# Designing a minibinder against a probable dihydroxyacetone kinase regulator

The target was a probable dihydroxyacetone kinase regulator from Eubacteriales.

Target sequence: MSELTKRAIQESFKKLLSNQPLDKITVKNITDDCGVNRNTFYYHYSDIYQLLEEIFLTEAQKSVEKMEVGQSWEEGLKTGLCFVKENKKLIYHVYNSLHRETIERYLYSVSLDFAGKFIDNVSKTLKLSVSDDDKKFIASFYKYAIVGIVLDWLEGGMKNDPDELIERMSKLLSGTLKTVLENAVKK

Starting binder: MPSFFRRFLYRLRVRYYERSFERLRERIAEARDDGDPDLVPVLRERLRRLSDEFREMLRKFAGKR

Modelled complex:
Amino acid sequence: MSELTKRAIQESFKKLLSNQPLDKITVKNITDDCGVNRNTFYYHYSDIYQLLEEIFLTEAQKSVEKMEVGQSWEEGLKTGLCFVKENKKLIYHVYNSLHRETIERYLYSVSLDFAGKFIDNVSKTLKLSVSDDDKKFIASFYKYAIVGIVLDWLEGGMKNDPDELIERMSKLLSGTLKTVLENAVKK
Amino acid sequence: MPSFFRRFLYRLRVRYYERSFERLRERIAEARDDGDPDLVPVLRERLRRLSDEFREMLRKFAGKR
Repeated sequence: MSELTKRAIQESFKKLLSNQPLDKITVKNITDDCGVNRNTFYYHYSDIYQLLEEIFLTEAQKSVEKMEVGQSWEEGLKTGLCFVKENKKLIYHVYNSLHRETIERYLYSVSLDFAGKFIDNVSKTLKLSVSDDDKKFIASFYKYAIVGIVLDWLEGGMKNDPDELIERMSKLLSGTLKTVLENAVKK
Repeated sequence: MPSFFRRFLYRLRVRYYERSFERLRERIAEARDDGDPDLVPVLRERLRRLSDEFREMLRKFAGKR
């Protein structure tokens, strides 16, 4: 009973948000649309912003669960970017309002770890003995590139397809990474 | 890769609960001050449920058994 009511409220809100700006959606709009009263809404959510954040976290969790089934880091990154693009209005509200600095900080941390693992894998494949100091420097370089590209894509309206963005990053960066790692071992 | 996104979502979910507690306390105060007393018990029950959810989330993510 309670879970059906929460789902109805969330589905009503998503429908309204797809058709109009967030600042024009009221609790009354939602309750009228899904047939619940005001106190039923407030039993589940204190306001529309709590509802918005719960929907975001619910959808993000579903995406993470898909990544756990996936086998490659490229598939994981694709799932994340697809989630962002499929939830564009939700993401822009969250990013621009209350979580921007926190999201940016964690994007840099995740990208640094991602780049480090990729560099380790390529170094092992090429059998290059790159120093830890140089690996950290190279990973930091690619961290800024990855985050800059993703933030530009996000702030520019997410116009490129996630598959296209990931393919381009992989092709262009992988094409230069071998040379960068070889230079790191040259004297 | 999944561990990166798990830590990211964990941090966002902690922020979600922190903001939700703040907004809920404000809503309770507003309901009392603006003469909407029927809403106060509803919001207080929501606060209790939210607190239980937060403790459970912290317990699960910390890996305690």

Every structure and every effect on binding described here came from computation, not from experiment.

## 1. P2→F and R13→A

Where P2→F and R13→A were made, the binder's predicted affinity slipped. The replacements put an aromatic ring in the N-terminal loop and removed a charge from helix 1. Neither the start nor this candidate docked reliably, so contacts could not explain the decline.

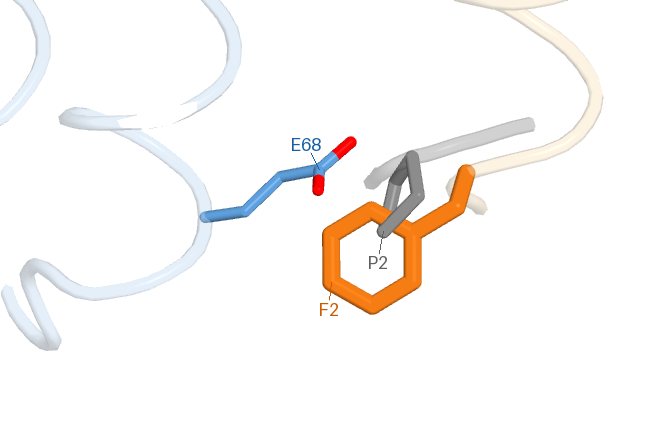
P2→F near target E68, with the old binder overlaid on the new pose; close-ups show old side chains in gray, new ones in orange and target residues in blue. The close-ups each come from a single predicted structure, whose polar contacts are dashed; the text goes by what most predictions agree on, which may be fewer bonds.

## 2. Y16→F and R23→Q

The candidate carrying Y16→F and R23→Q had lower predicted affinity than the running best, still the starting design. Helix 1 lost a hydroxyl and a positive charge, and the binder's placement remained uncertain.

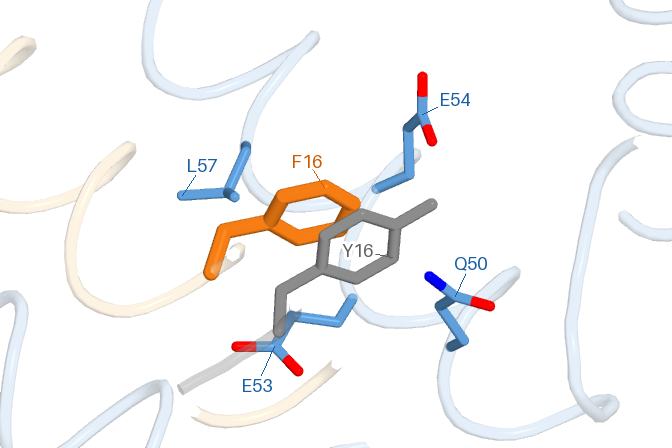
Y16→F with target Q50, E53, E54 and L57.

## 3. R6→N and L39→W

Following R6→N and L39→W, the binder was expected to bind less tightly. A shorter, neutral side chain in helix 1 and a bulkier one in helix 2 again gave no dependable pose to interpret.

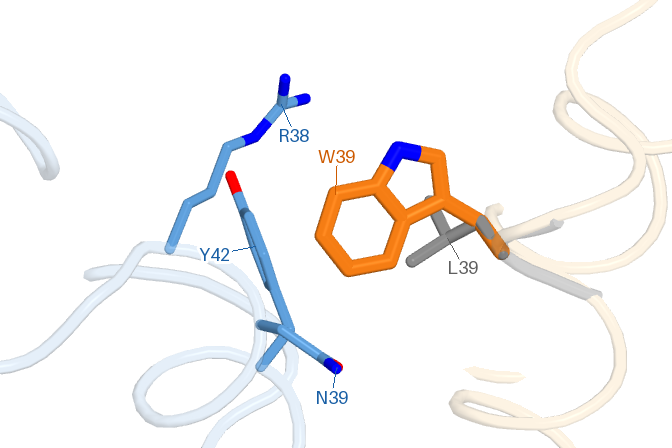
L39→W with target R38, N39 and Y42, the old binder overlaid on the new pose.

## 4. F5→T and F8→I

With F5→T and F8→I, predicted affinity climbed, and this candidate became the running best. A well-defined pose appeared. In helix 1, binder T5 lay against target V64 and E68 and hydrogen-bonded to E68, D113 and K117, while binder I8 met target L112 and D113.

Threonine offers a methyl group for packing and a hydroxyl for polar partners, which plausibly suited this mixed surface. Smaller side chains may also have let the helix approach more closely, but the two replacements could not be credited separately.

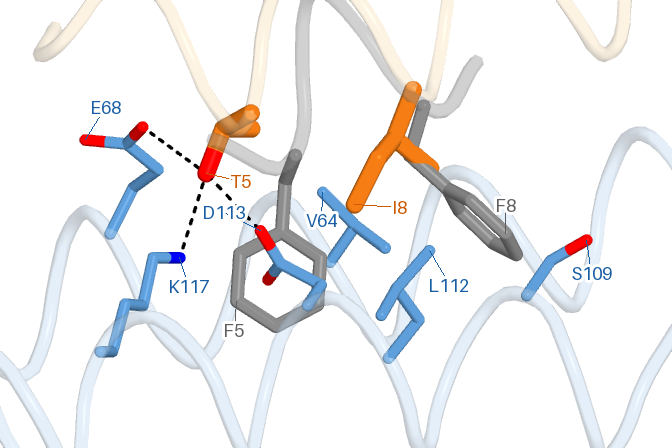
F5→T and F8→I with target V64, E68, L112, D113 and K117, the old binder overlaid on the new pose.

## 5. R46→M

Replacement R46→M decreased computed affinity relative to the running best. In helix 2, the arginine had rested against target H44 and hydrogen-bonded to its backbone. With methionine the pose became uncertain, perhaps because this flexible side chain gave up the bond without supplying well-fitted packing in return.

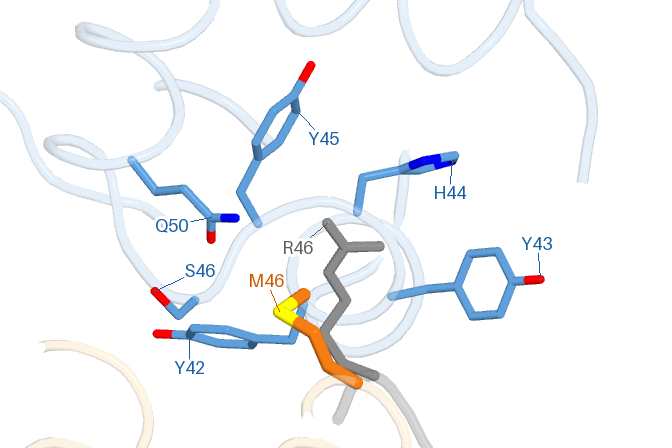
R46→M with target Y43, H44, Y45 and S46.

## 6. Y16→E and R49→L

After Y16→E and R49→L, the binder was predicted to bind far less tightly. Binder Y16 had covered target Q50, E53, E54 and L57, and binder R49 had packed against and hydrogen-bonded to target Y43. The candidate no longer docked convincingly. Glutamate would bring negative charge to an acidic patch, and leucine's side chain cannot hydrogen-bond, so either replacement could have been responsible.

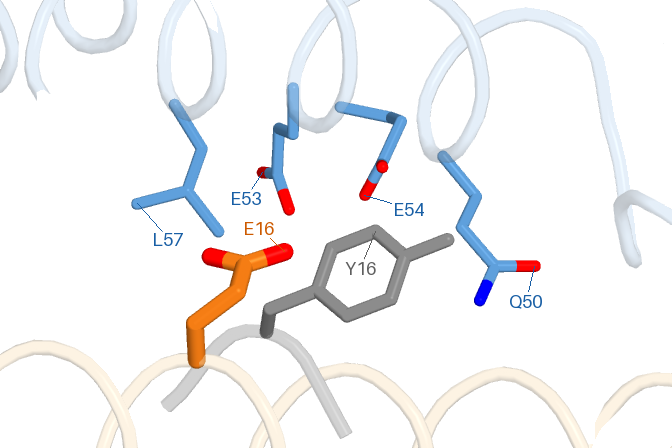
Y16→E with target Q50, E53, E54 and L57.

## 7. R19→W

Where R19→W was made, modelled affinity fell. The helix 1 arginine had formed a salt bridge with target E53 while pressing against the like-charged R105. Tryptophan dropped both charge interactions and lay against target Y49, Q50 and E53. Its large ring may have been a poor match for this mostly polar site.

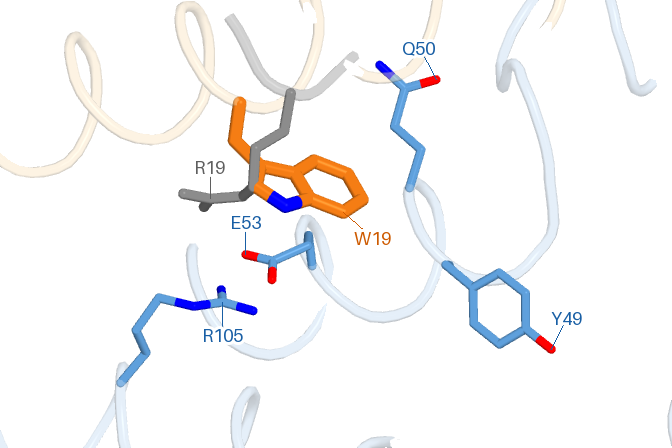
R19→W with target Y49, Q50, E53 and R105.

## 8. R46→L

The R46→L candidate had higher predicted affinity than the running best and took its place. Leucine gave up the hydrogen bond to the target H44 backbone but extended the packing to Y45 and S46. Since methionine had fared worse, the compact, branched shape probably mattered more than hydrophobicity alone.

Helix 1 contacts also changed. Binder R15 gained a salt bridge with target E101 and neared R105, while binder F4, T5 and I8 lost packing against target G116, E68 and L112, respectively.

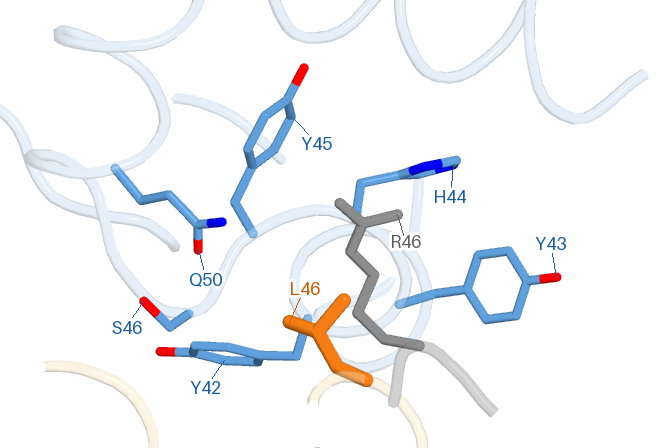
R46→L with target H44, Y45 and S46.

## 9. F4→R

Following F4→R, the binder was expected to bind more tightly, and the replacement was kept. Near the start of helix 1, phenylalanine had touched target D113, F114 and K117. Arginine instead lay against G116, hydrogen-bonded to its backbone and formed a salt bridge with D120, so its length and charge probably suited this end of the site.

Binder T5, I8 and L12 also gained packing against target D113, L112 and S109, respectively, although binder R13 lost a salt bridge with target E54.

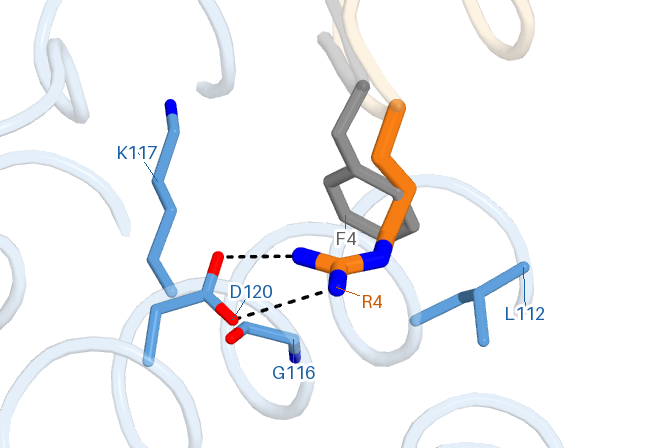
F4→R with target L112, G116, K117 and D120, the old binder overlaid on the new pose.

## 10. L9→I and R27→I

With L9→I and R27→I, predicted affinity dropped sharply. Binder L9 had packed against target Q61 and V64, and binder R27 had hydrogen-bonded to target Y42 and the S46 backbone. No reliable pose remained. Isoleucine could not reproduce the arginine's bonds, making position 27 the likelier cause, though this pair did not isolate it.

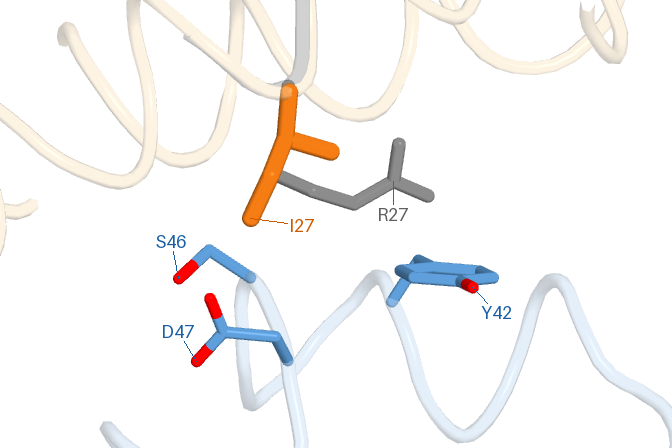
R27→I with target Y42, S46 and D47, the candidate overlaid on the earlier design's pose.

## 11. S20→N

Replacement S20→N left computed affinity roughly matched to the running best and was not kept. In helix 1, asparagine maintained serine's contact with target Q50 and added a hydrogen bond to E53. Binder R19 meanwhile lost a salt bridge with target E101, which may have offset the new bond.

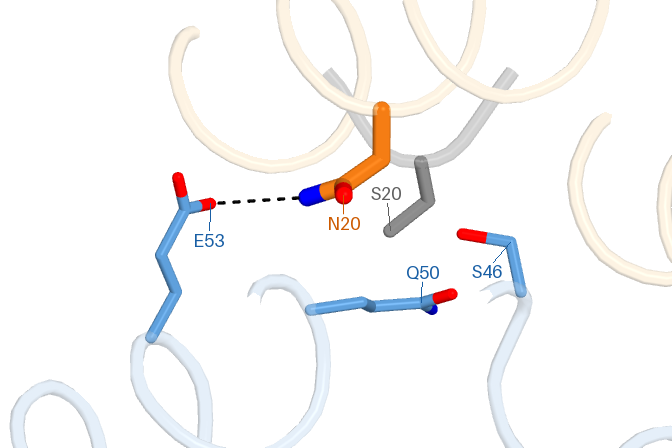
S20→N with target S46, Q50 and E53.

## 12. I8→M and L9→F

After I8→M and L9→F, much weaker binding was predicted. Binder M8 still touched target S109 and D113 but lost isoleucine's contact with L112. Binder F9 reached target A60 as well as Q61 and V64. Farther along, binder R19 lost its salt bridge with target E101, and binder R27 its packing against target S46. The longer or bulkier side chains may have unseated helix 1, but their separate effects were unknown.

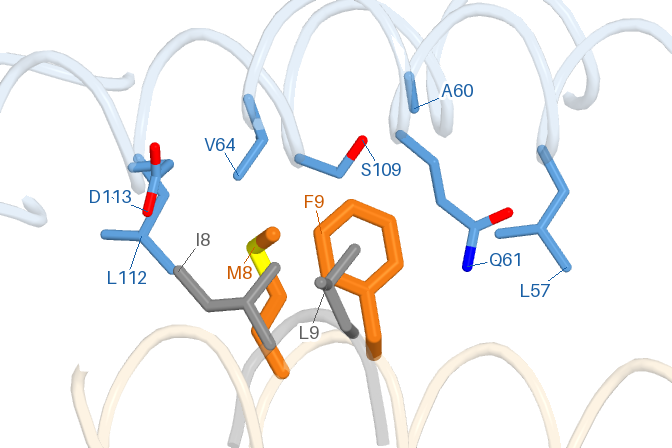
I8→M and L9→F with target A60, Q61, V64, S109, L112 and D113.

## 13. R7→V

Where R7→V was made, predicted affinity was essentially preserved. Neither side chain at this helix 1 position made lasting contact with the target, which probably explained the tolerance. The running best kept its arginine.

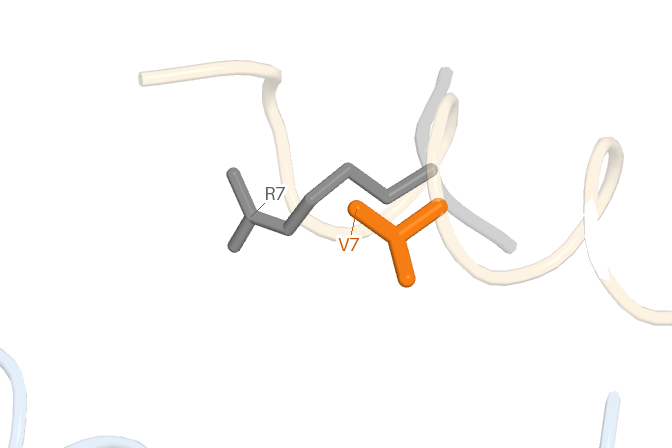
R7→V, with no target residue near enough to be drawn.

## 14. L9→I and R19→E

The candidate with L9→I and R19→E showed increased predicted affinity and became the running best. Binder I9 packed against target Q61 and V64 just as leucine had. At position 19, glutamate removed the repulsion with target R105, but it also surrendered salt bridges with E53 and E101 and put a negative charge near E53.

These contacts did not clearly explain the gain, and neither replacement could take sole credit. The result did strengthen the suspicion that R27→I had caused the loss in candidate 10.

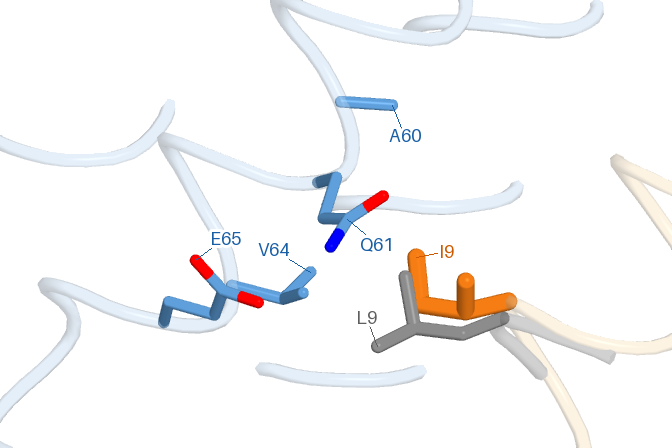
L9→I with target A60, Q61, V64 and E65.

## 15. R27→N and D38→E

Following R27→N and D38→E, the binder was expected to bind less tightly. Binder N27 hydrogen-bonded to target S46 and D47 but lacked arginine's packing against both and its salt bridge with D47. Binder position 38, in helix 2, made no persistent target contact with either acidic side chain.

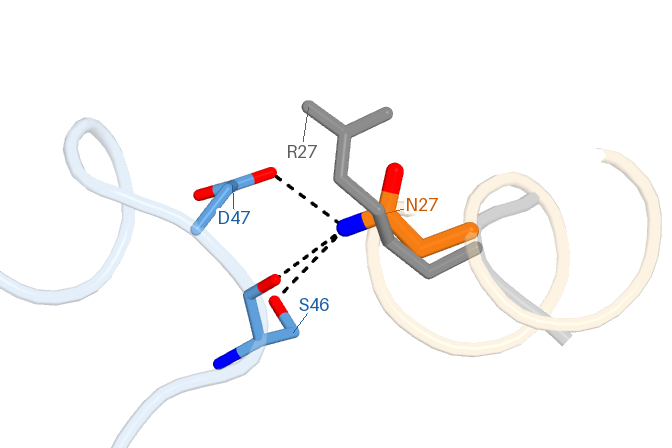
R27→N with target S46 and D47.

## 16. R27→N

With R27→N alone, predicted affinity also slipped, so D38→E was not needed to explain the previous decline. Asparagine made the same hydrogen bonds, and binder L43 and L46 gained packing against target S46. These apparently did not make up for arginine's reach and its charge pairing with target D47.

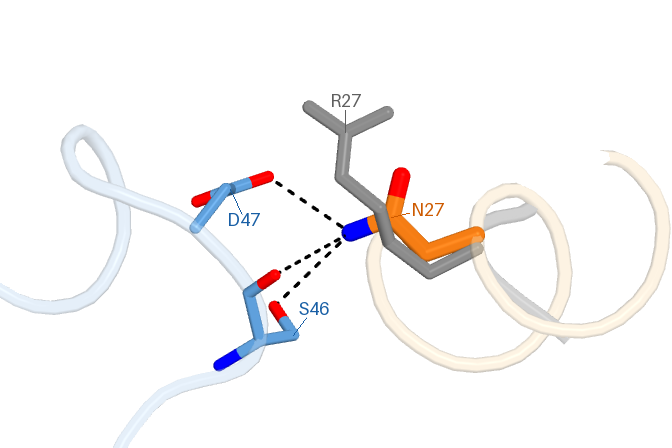
R27→N on its own, with target S46 and D47.

## The final design and what the target wants

Candidate 14 was the best overall. It carried F4→R, F5→T, F8→I, L9→I, R19→E and R46→L, had a confidently modelled interface, and was predicted to bind far more tightly than the start.

Final binder: MPSRTRRIIYRLRVRYYEESFERLRERIAEARDDGDPDLVPVLRELLRRLSDEFREMLRKFAGKR

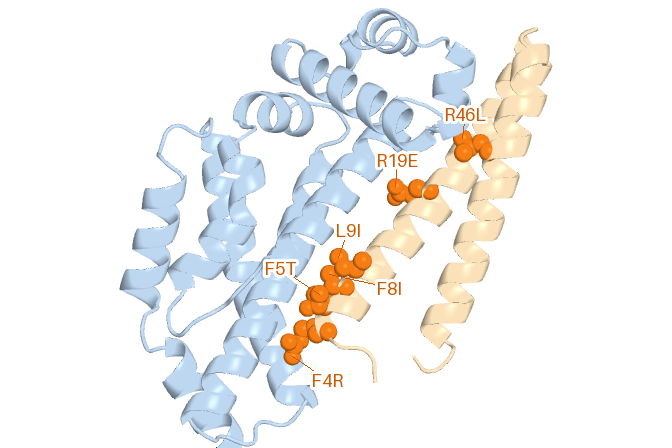
The final complex, with the target in pale blue, the binder in pale orange and the side chains that differ from the start as orange spheres.

Early in binder helix 1, the predictions favored arginine at position 4, reaching target G116 and D120, and a small polar threonine at 5, against V64 and D113. They favored branched aliphatic side chains at 8, against target S109, L112 and D113, and at 9, against Q61 and V64. The evidence for positions 5, 8 and 9 came from paired replacements.

In mid-helix, binder L12 and Y16 covered target L57, with the tyrosine also hydrogen-bonding to Q50. The best design had glutamate at 19, for unclear reasons, while positions 7 and 20 tolerated the replacements tried. Position 27 favored a long, positive side chain able to engage target S46 and D47.

In helix 2, binder L39, V42 and L43 gathered around target Y42, and binder R49 held the Y43 backbone. Position 46 favored leucine against target H44 and Y45.

The predictions argued against tryptophan at binder position 19, methionine at 46 and asparagine at 27. With less certainty about the individual culprits, they also disfavored isoleucine at 27, phenylalanine at both 5 and 8, methionine at 8 combined with phenylalanine at 9, and glutamate at 16 combined with leucine at 49.